The target is a DUF465 domain-containing protein from Hyphomonadaceae: MDGTHFDFDETTRQLQARLDQLEAEHRLLDEQVTAQQMAGADMITLQRLKREKLRLKDEISRVRGLIRPDIIA

The starting nanobody, numbered sequentially rather than by an antibody scheme: QVQLQESGGGLVQAGGSLRLSCAASGNVGIIFRMGWYRQAPGKEREFVAAIYPLGRTEYADSVKGRFTISRDNAKNTVYLQMNSLKPEDTAVYYCASNEGDYWGQGTQVTVSS

Predicted complex (target, then binder):
């Protein structure tokens, strides 16, 4: 990989912005799960929301693994 | 517990545009992600686009740059703006909540050359 054609700073900024957005969505989903628990939602409904939360957590982990190109590369 | 109603389909010439809508009703508090899928006759249903509550979007490679998903959280409605339509985009388009927990009945899009 030619280092002069790869902008680590811009790539890192893009990944960090993605991570910040994903973490905000995770907080929103936490609040959504809590609200549904307090409203007495059934187990299937809660499991579906928690599944979305796990998918989001997996994506957050994936993006964190990419955020340091010199760590990854 | 959630009802999804699509609208906006129709017949359009290649290169044209259509805007689909999906209105959600019922217990919308259990919806996190809204998405569009499509199915042509005799083919598997395929993912088209999705949008998350804070505006993050995902697109299938085949529609990137041509389709735009958006949402109006106050109306519990998502939109799919379809530009530069191709005959290959001909399908029934379905709205879905989350990862397919609830589905609409679909709206036909037909693109003629």
């Amino acid at each position: 990989m030619d280092g002069t054609h790869f902008d680590f700073d811009e790539t890192t900024r893009q990944l960090q912005a993605r991570l910040d957005q994903l973490e905000a969505e995770h907080r929103l989903l936490d609040e959504q799960v809590t609200a549904q628990q307090m409203a007495g939602a059934d187990m299937i409904t809660l499991q579906r929301l928690k599944r979305e939360k796990l998918r989001l957590k997996d994506e957050i982990s994936r993006v964190r693994g990419l955020i340091r190109p010199d760590i990854i590369a | 517990q959630v009802q999804l109603q699509e609208s906006g389909g129709g017949l359009v010439q290649a290169g044209g545009s259509l805007r689909l809508s999906c209105a959600a009703s019922g217990n919308v508090g259990i919806i996190f992600r809204m998405g569009w899928y499509r199915q042509a006759p005799g083919k598997e249903r395929e993912f088209v686009a999705a949008i998350y509550p804070l505006g993050r979007t995902e697109y299938a490679d085949s529609v990137k740059g041509r389709f735009t998903i958006s949402r109006d959280n106050a109306k519990n409605t998502v939109y799919l703006q379809m530009n530069s339509l191709k005959p290959e985009d001909t399908a029934v388009y379905y709205c879905a909540s989350n990862e397919g927990d609830y589905w609409g009945q679909g709206t036909q899009v037909t693109v003629s050359s």

All structures and binding changes here were computed, and none was measured.

## Step 1: Positions 30 and 56

The first edits changed the binder's isoleucine 30 to tyrosine and arginine 56 to lysine. Ile30 had rested against target Gln36 and Thr45, while Arg56 formed a salt bridge with target Glu25, close to Arg18. Predicted affinity was far lower. No reliable complex emerged, so contacts could not explain the loss, and the starting design remained the baseline.

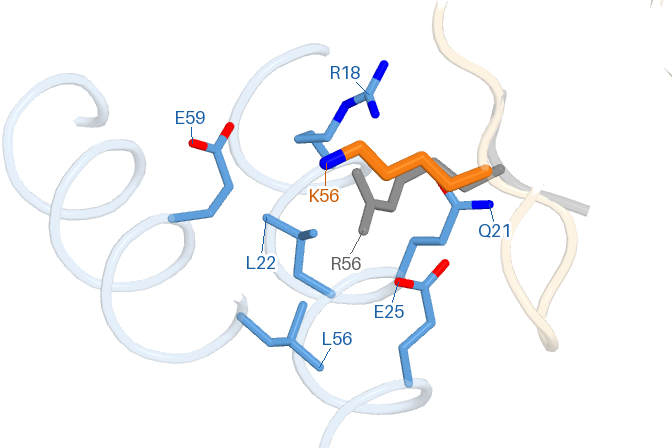
Arginine 56 (gray) to lysine (orange), overlaid on the earlier pose, with target residues including Arg18 and Glu25 in blue. Each close-up shows one of several predicted models, with close polar atoms joined by dashes; only those that persist from model to model count as bonds in the text.

## Step 2: Positions 56, 98 and 101

Next came arginine 56 to tyrosine, asparagine 98 to leucine and aspartate 101 to glycine. Besides Arg56's bridge to target Glu25, this involved Asn98's contact with target Glu52 and Asp101's bridges to target Arg48 and Arg51.

The modelled interaction got much stronger, and all three edits entered the baseline. Tyr56 lay along target Arg18, Gln21, Leu22 and Glu25, hydrogen-bonding to Arg18, while Leu98 and Gly101 made little contact. Removing a positive charge beside Arg18 may have outweighed the lost bridges, though no edit was tested alone.

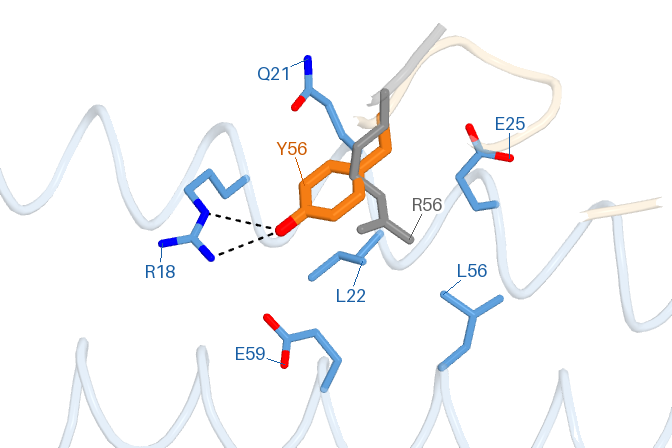
Arginine 56 to tyrosine, beside target Arg18, Gln21, Leu22 and Glu25.

## Step 3: Positions 29 and 99

This step took glycine 29 to serine and glutamate 99 to asparagine. Gly29's backbone had bonded to target Gln32, and Glu99 sat against target Glu52.

The pair came out ahead in the prediction and was kept. Ser29 added hydrogen bonds to target Gln36, while target Glu52 gained a hydrogen bond from Asn99 and a salt bridge from binder Arg33. Relieving the repulsion between two glutamates plausibly contributed.

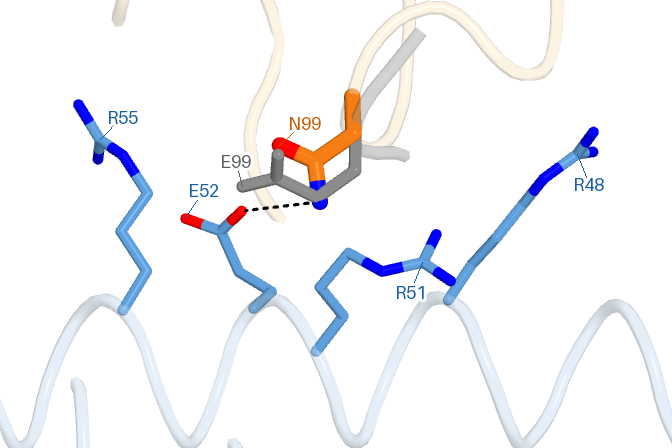
Glutamate 99 to asparagine, near target Glu52 and Arg55.

## Step 4: Positions 30, 32 and 52

Here the edits were isoleucine 30 to valine, phenylalanine 32 to isoleucine and tyrosine 52 to tryptophan. Ile30 had touched target Thr45, Phe32 met target Glu25, Leu28, Leu29 and Leu56, and Tyr52 hydrogen-bonded to target Glu52 and Arg55.

This design was predicted to bind far worse. Val30 kept its contact, but Ile32 reached only target Leu29 and Leu49, and Trp52 lacked the tyrosine's hydrogen bonds. The original rings probably fitted this surface more closely.

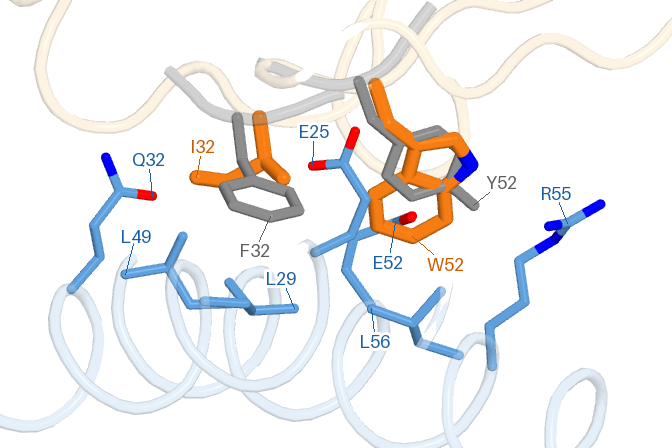
Phenylalanine 32 to isoleucine and tyrosine 52 to tryptophan, near target Leu29, Glu52 and Leu56.

## Step 5: Positions 30, 53 and 56

Isoleucine 30 to tyrosine returned, with proline 53 to lysine and tyrosine 56 to histidine. The old residues had touched the target at Thr45, Leu28 and the Arg18 patch, respectively. The variant fell far behind in the prediction, with no dependable placement. As in step 1, tyrosine may have been too bulky at position 30.

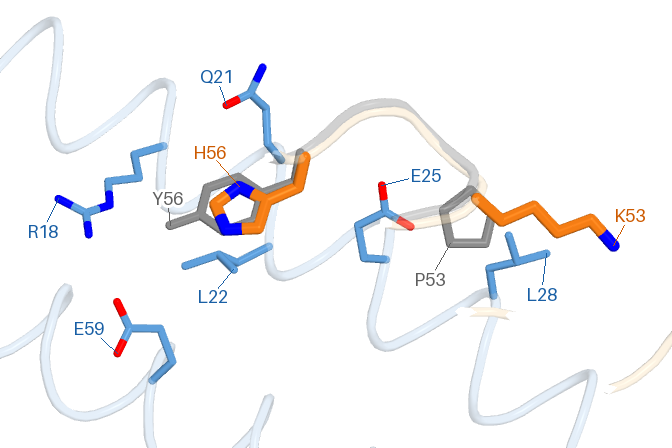
Tyrosine 56 to histidine and proline 53 to lysine, overlaid near target Arg18, Glu25 and Leu28.

## Step 6: Positions 53 and 99

Then came proline 53 to threonine and asparagine 99 to arginine. Pro53 had leaned on target Leu28, and Asn99 bonded to target Glu52. Predicted affinity dropped sharply, leaving the binding geometry uncertain. Perhaps proline's rigidity had held the CDR2 loop in shape.

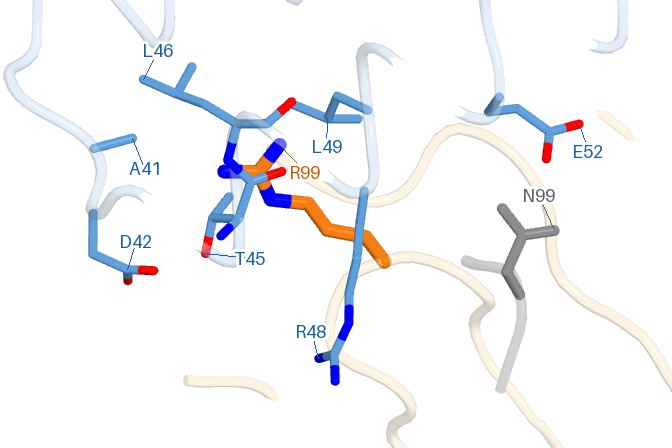
Asparagine 99 to arginine, overlaid near target Arg48, Leu49 and Glu52.

## Step 7: Positions 54 and 56

Within CDR2, the edits were leucine 54 to histidine and tyrosine 56 to glutamate. Leu54 had covered target Ala24, Glu25 and Leu28, and Tyr56 the adjoining stretch of helix. The modelled interaction became much weaker, with no trustworthy structure. Lost nonpolar packing, or an acid near target Glu25, could have been responsible.

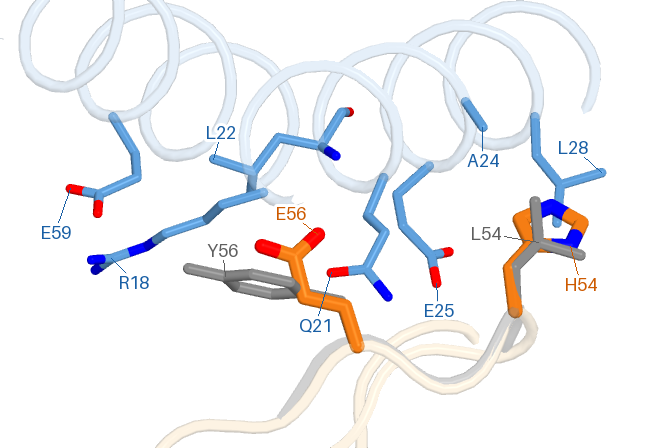
Tyrosine 56 to glutamate and leucine 54 to histidine, overlaid near target Arg18, Glu25 and Leu28.

## Step 8: Positions 53 and 99 again

Proline 53 to serine and asparagine 99 to leucine revisited the contacts with target Leu28 and Glu52. The result was predicted to bind much worse and could not be placed reliably. A looser loop was one possible cause; another was that leucine's side chain cannot form hydrogen bonds.

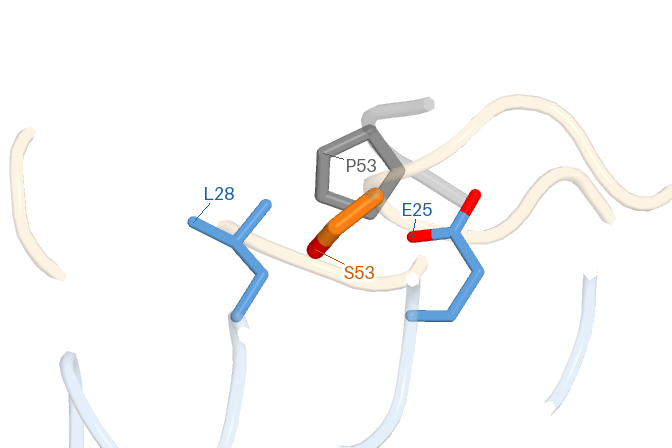
Proline 53 to serine, overlaid near target Glu25 and Leu28.

## Step 9: Positions 54 and 101

This step paired leucine 54 to glutamine with glycine 101 to alanine. Leu54 had nestled against target Ala24, Glu25 and Leu28, whereas Gly101 only grazed target Arg48. The design came out far behind in the prediction. Without a credible complex, a need for nonpolar packing at position 54 remained an inference.

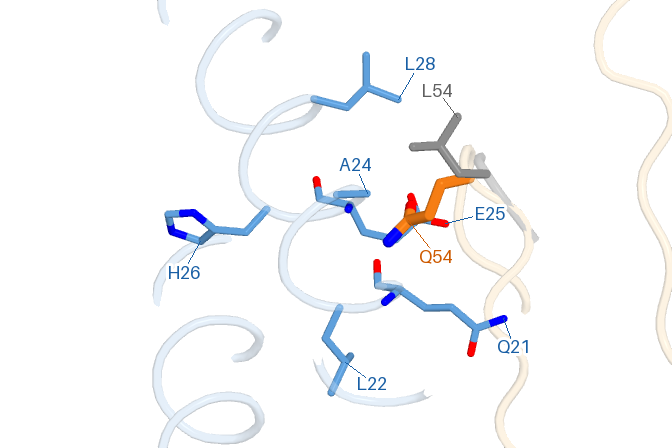
Leucine 54 to glutamine, overlaid near target Ala24, Glu25 and Leu28.

## Step 10: Positions 56 and 99

Now the edits were tyrosine 56 to leucine and asparagine 99 to arginine. The old side chains had hydrogen-bonded to target Arg18 and Glu52, respectively.

Predicted affinity was higher, and this became the baseline. Binder Leu56 kept the tyrosine's packing partners without its bond to target Arg18, suggesting that the bond was dispensable. Arg99 formed a salt bridge with target Glu52, despite lying against the like-charged target Arg55. That bridge may have helped, and it made the proline edit the likelier culprit in step 6.

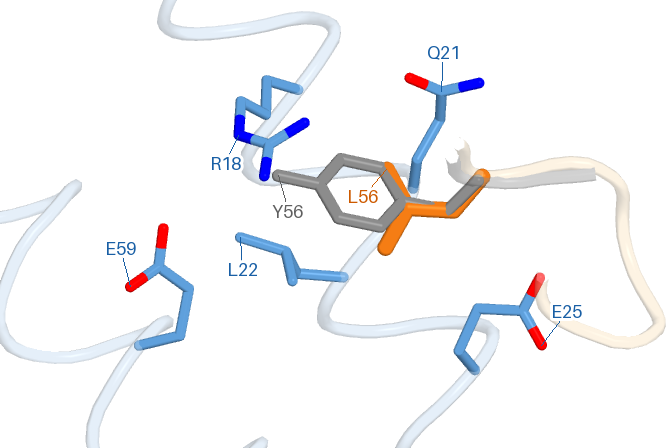
Tyrosine 56 to leucine, beside target Arg18, Gln21, Leu22 and Glu25.

## Step 11: Positions 58 and 98

Glutamate 58 to aspartate came with leucine 98 to tyrosine. Glu58 had only brushed target Arg18, while Leu98 by now rested on target Arg48 and Leu49. The modelled interaction weakened greatly, and no clear arrangement emerged. The larger ring may have crowded the target, though the aspartate could not be excluded.

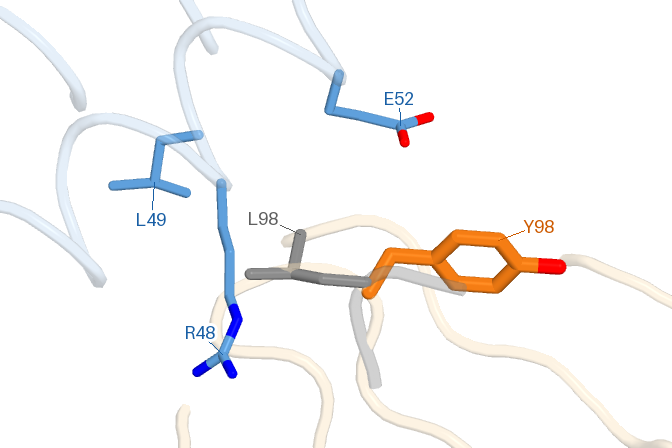
Leucine 98 to tyrosine, overlaid near target Arg48, Leu49 and Glu52.

## Step 12: Positions 30 and 99

Next were isoleucine 30 to leucine and arginine 99 to glutamate. Ile30 had touched target Thr45, and Arg99 bridged to target Glu52.

The variant was predicted to bind worse. Leu30 added a contact with target Gln36, but the salt bridge disappeared, and binder Phe32 lost touch with target Leu56. Putting an acid back beside target Glu52 was the likely cost, consistent with step 3.

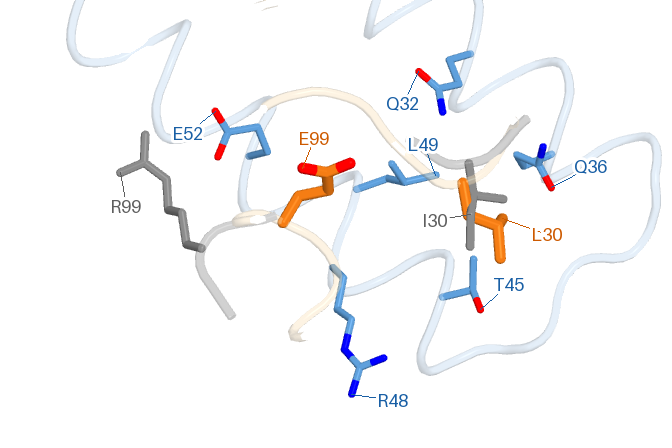
Arginine 99 to glutamate and isoleucine 30 to leucine, near target Thr45 and Glu52, with the old binder overlaid.

## Step 13: Positions 31, 33 and 54

Three edits followed: isoleucine 31 to proline, arginine 33 to lysine and leucine 54 to phenylalanine. Ile31's backbone had bonded to target Gln32, Arg33 touched target Glu52, and Leu54 met the target helix around Ala24. Predicted affinity fell steeply, with no contacts firm enough to interpret. Proline, which lacks a backbone hydrogen-bond donor, might have disrupted the CDR1 loop's hold.

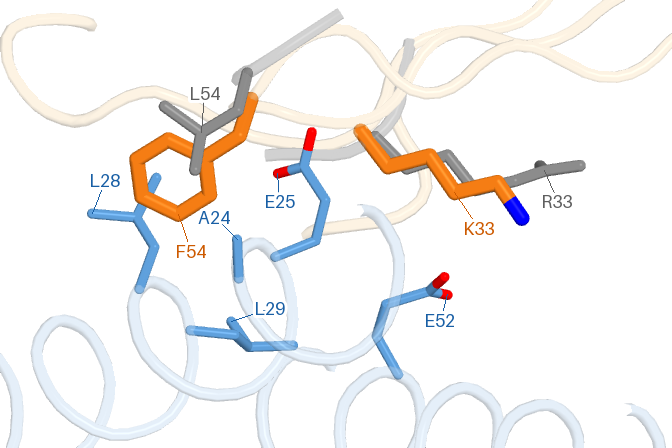
Leucine 54 to phenylalanine and arginine 33 to lysine, overlaid near target Leu28 and Glu52.

## Step 14: Positions 33, 52 and 54

Leucine 54 to phenylalanine reappeared, alongside arginine 33 to asparagine and tyrosine 52 to phenylalanine. Leu54 had adjoined target Leu28, while Arg33 and Tyr52 both engaged target Glu52. This combination landed far behind in the prediction, without a convincing complex. Losing the tyrosine's hydroxyl or adding bulk at position 54 could each have mattered.

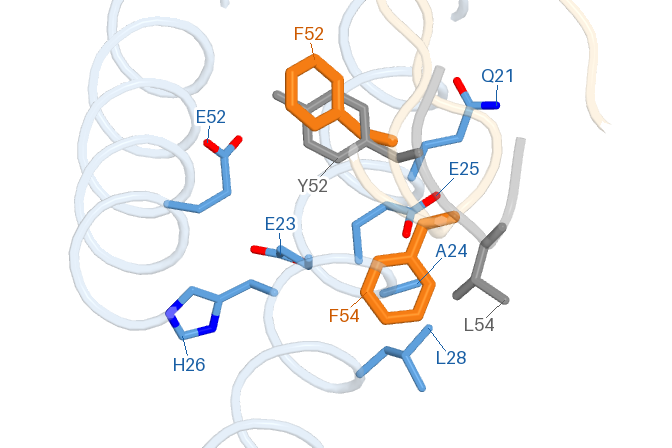
Leucine 54 and tyrosine 52 to phenylalanine, overlaid near target Glu25, Leu28 and Glu52.

## Step 15: Positions 29, 30 and 101

This step combined serine 29 to lysine, isoleucine 30 to tyrosine and glycine 101 to aspartate. Ser29 had bonded to target Gln32 and Gln36, Ile30 touched target Thr45, and Gly101 skimmed target Arg48. Modelled binding was much weaker and its geometry unresolved. Tyrosine 30 was again a suspect, though it had not been isolated.

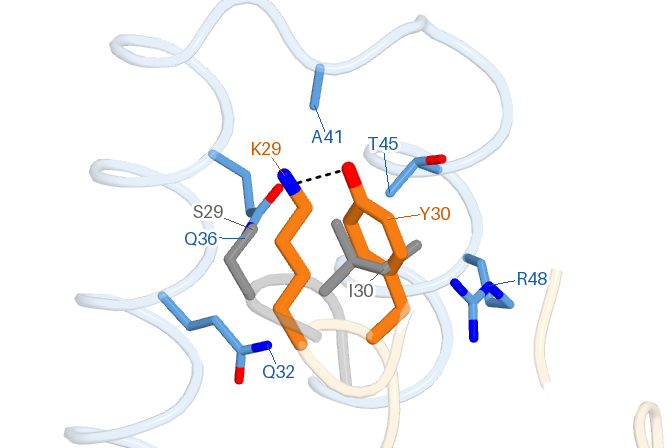
Isoleucine 30 to tyrosine and serine 29 to lysine, near target Gln32, Gln36 and Thr45.

## Step 16: Positions 29 and 56

Serine 29 to glycine and leucine 56 to arginine restored two starting residues. The serine had bonded to target Gln32 and Gln36, and the leucine lay against the target's Arg18 patch. Predicted affinity was much lower, with no settled placement. A lost hydroxyl and renewed charge repulsion were both plausible causes.

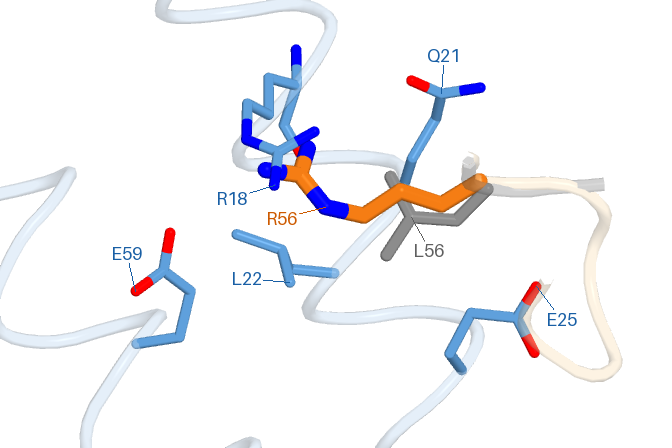
Leucine 56 to arginine, overlaid near target Arg18 and Glu25.

## Step 17: Positions 29 and 57

Serine 29 to alanine was paired with threonine 57 to aspartate. Ser29 had held target Gln32 and Gln36, and Thr57's backbone bonded to target Arg18.

The design was predicted to bind far worse. The binder shifted, neither new residue kept a steady contact, and Tyr52 lost its bond to target Glu52. The old hydrogen bonds may have anchored the two ends of the interface.

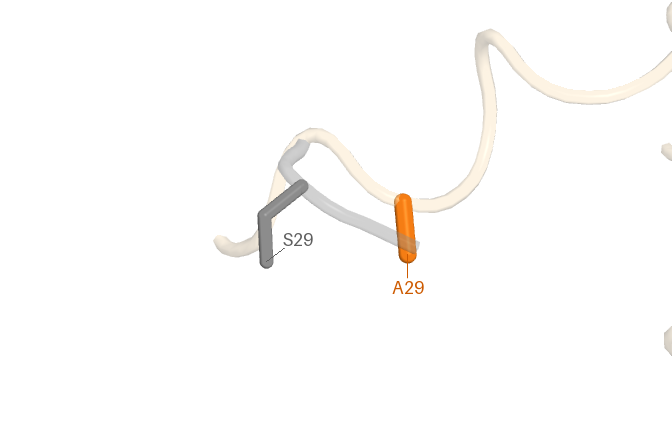
Serine 29 to alanine, with the old binder overlaid and no target residue close enough to draw.

## What the predictions favored

The best design came from step 10, carried the edits of steps 2 and 3 except where overwritten, and was predicted to bind far better than the start: QVQLQESGGGLVQAGGSLRLSCAASGNVSIIFRMGWYRQAPGKEREFVAAIYPLGLTEYADSVKGRFTISRDNAKNTVYLQMNSLKPEDTAVYYCASLRGGYWGQGTQVTVSS

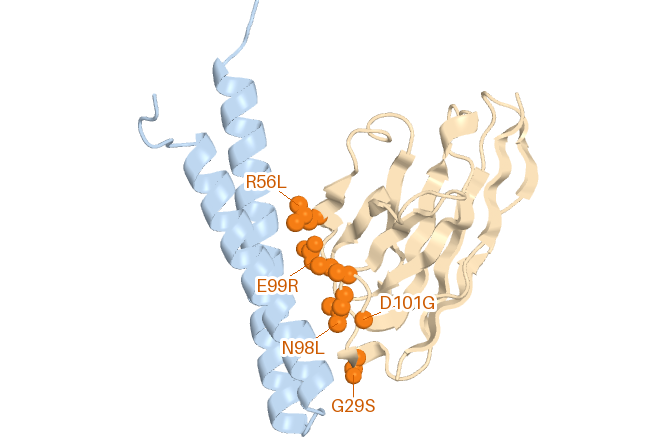
The final complex, with the target pale blue, the binder pale orange and changed side chains as orange spheres.

The predictions favored close packing on the target's helices: binder Phe32 against the leucines, Pro53 and Leu54 beside target Leu28, and leucine or tyrosine at binder position 56. Ile30 and Leu98 covered the target's Thr45, Arg48 and Leu49. Around that packing, they favored Ser29 facing target Gln36, with Tyr52 and an arginine or asparagine at position 99 engaging target Glu52.

Because edits always came in groups, the warnings are tentative. The predictions argued against tyrosine at binder position 30, replacing Pro53, polar or aromatic residues at 54, charge at 56 and an acid at 99.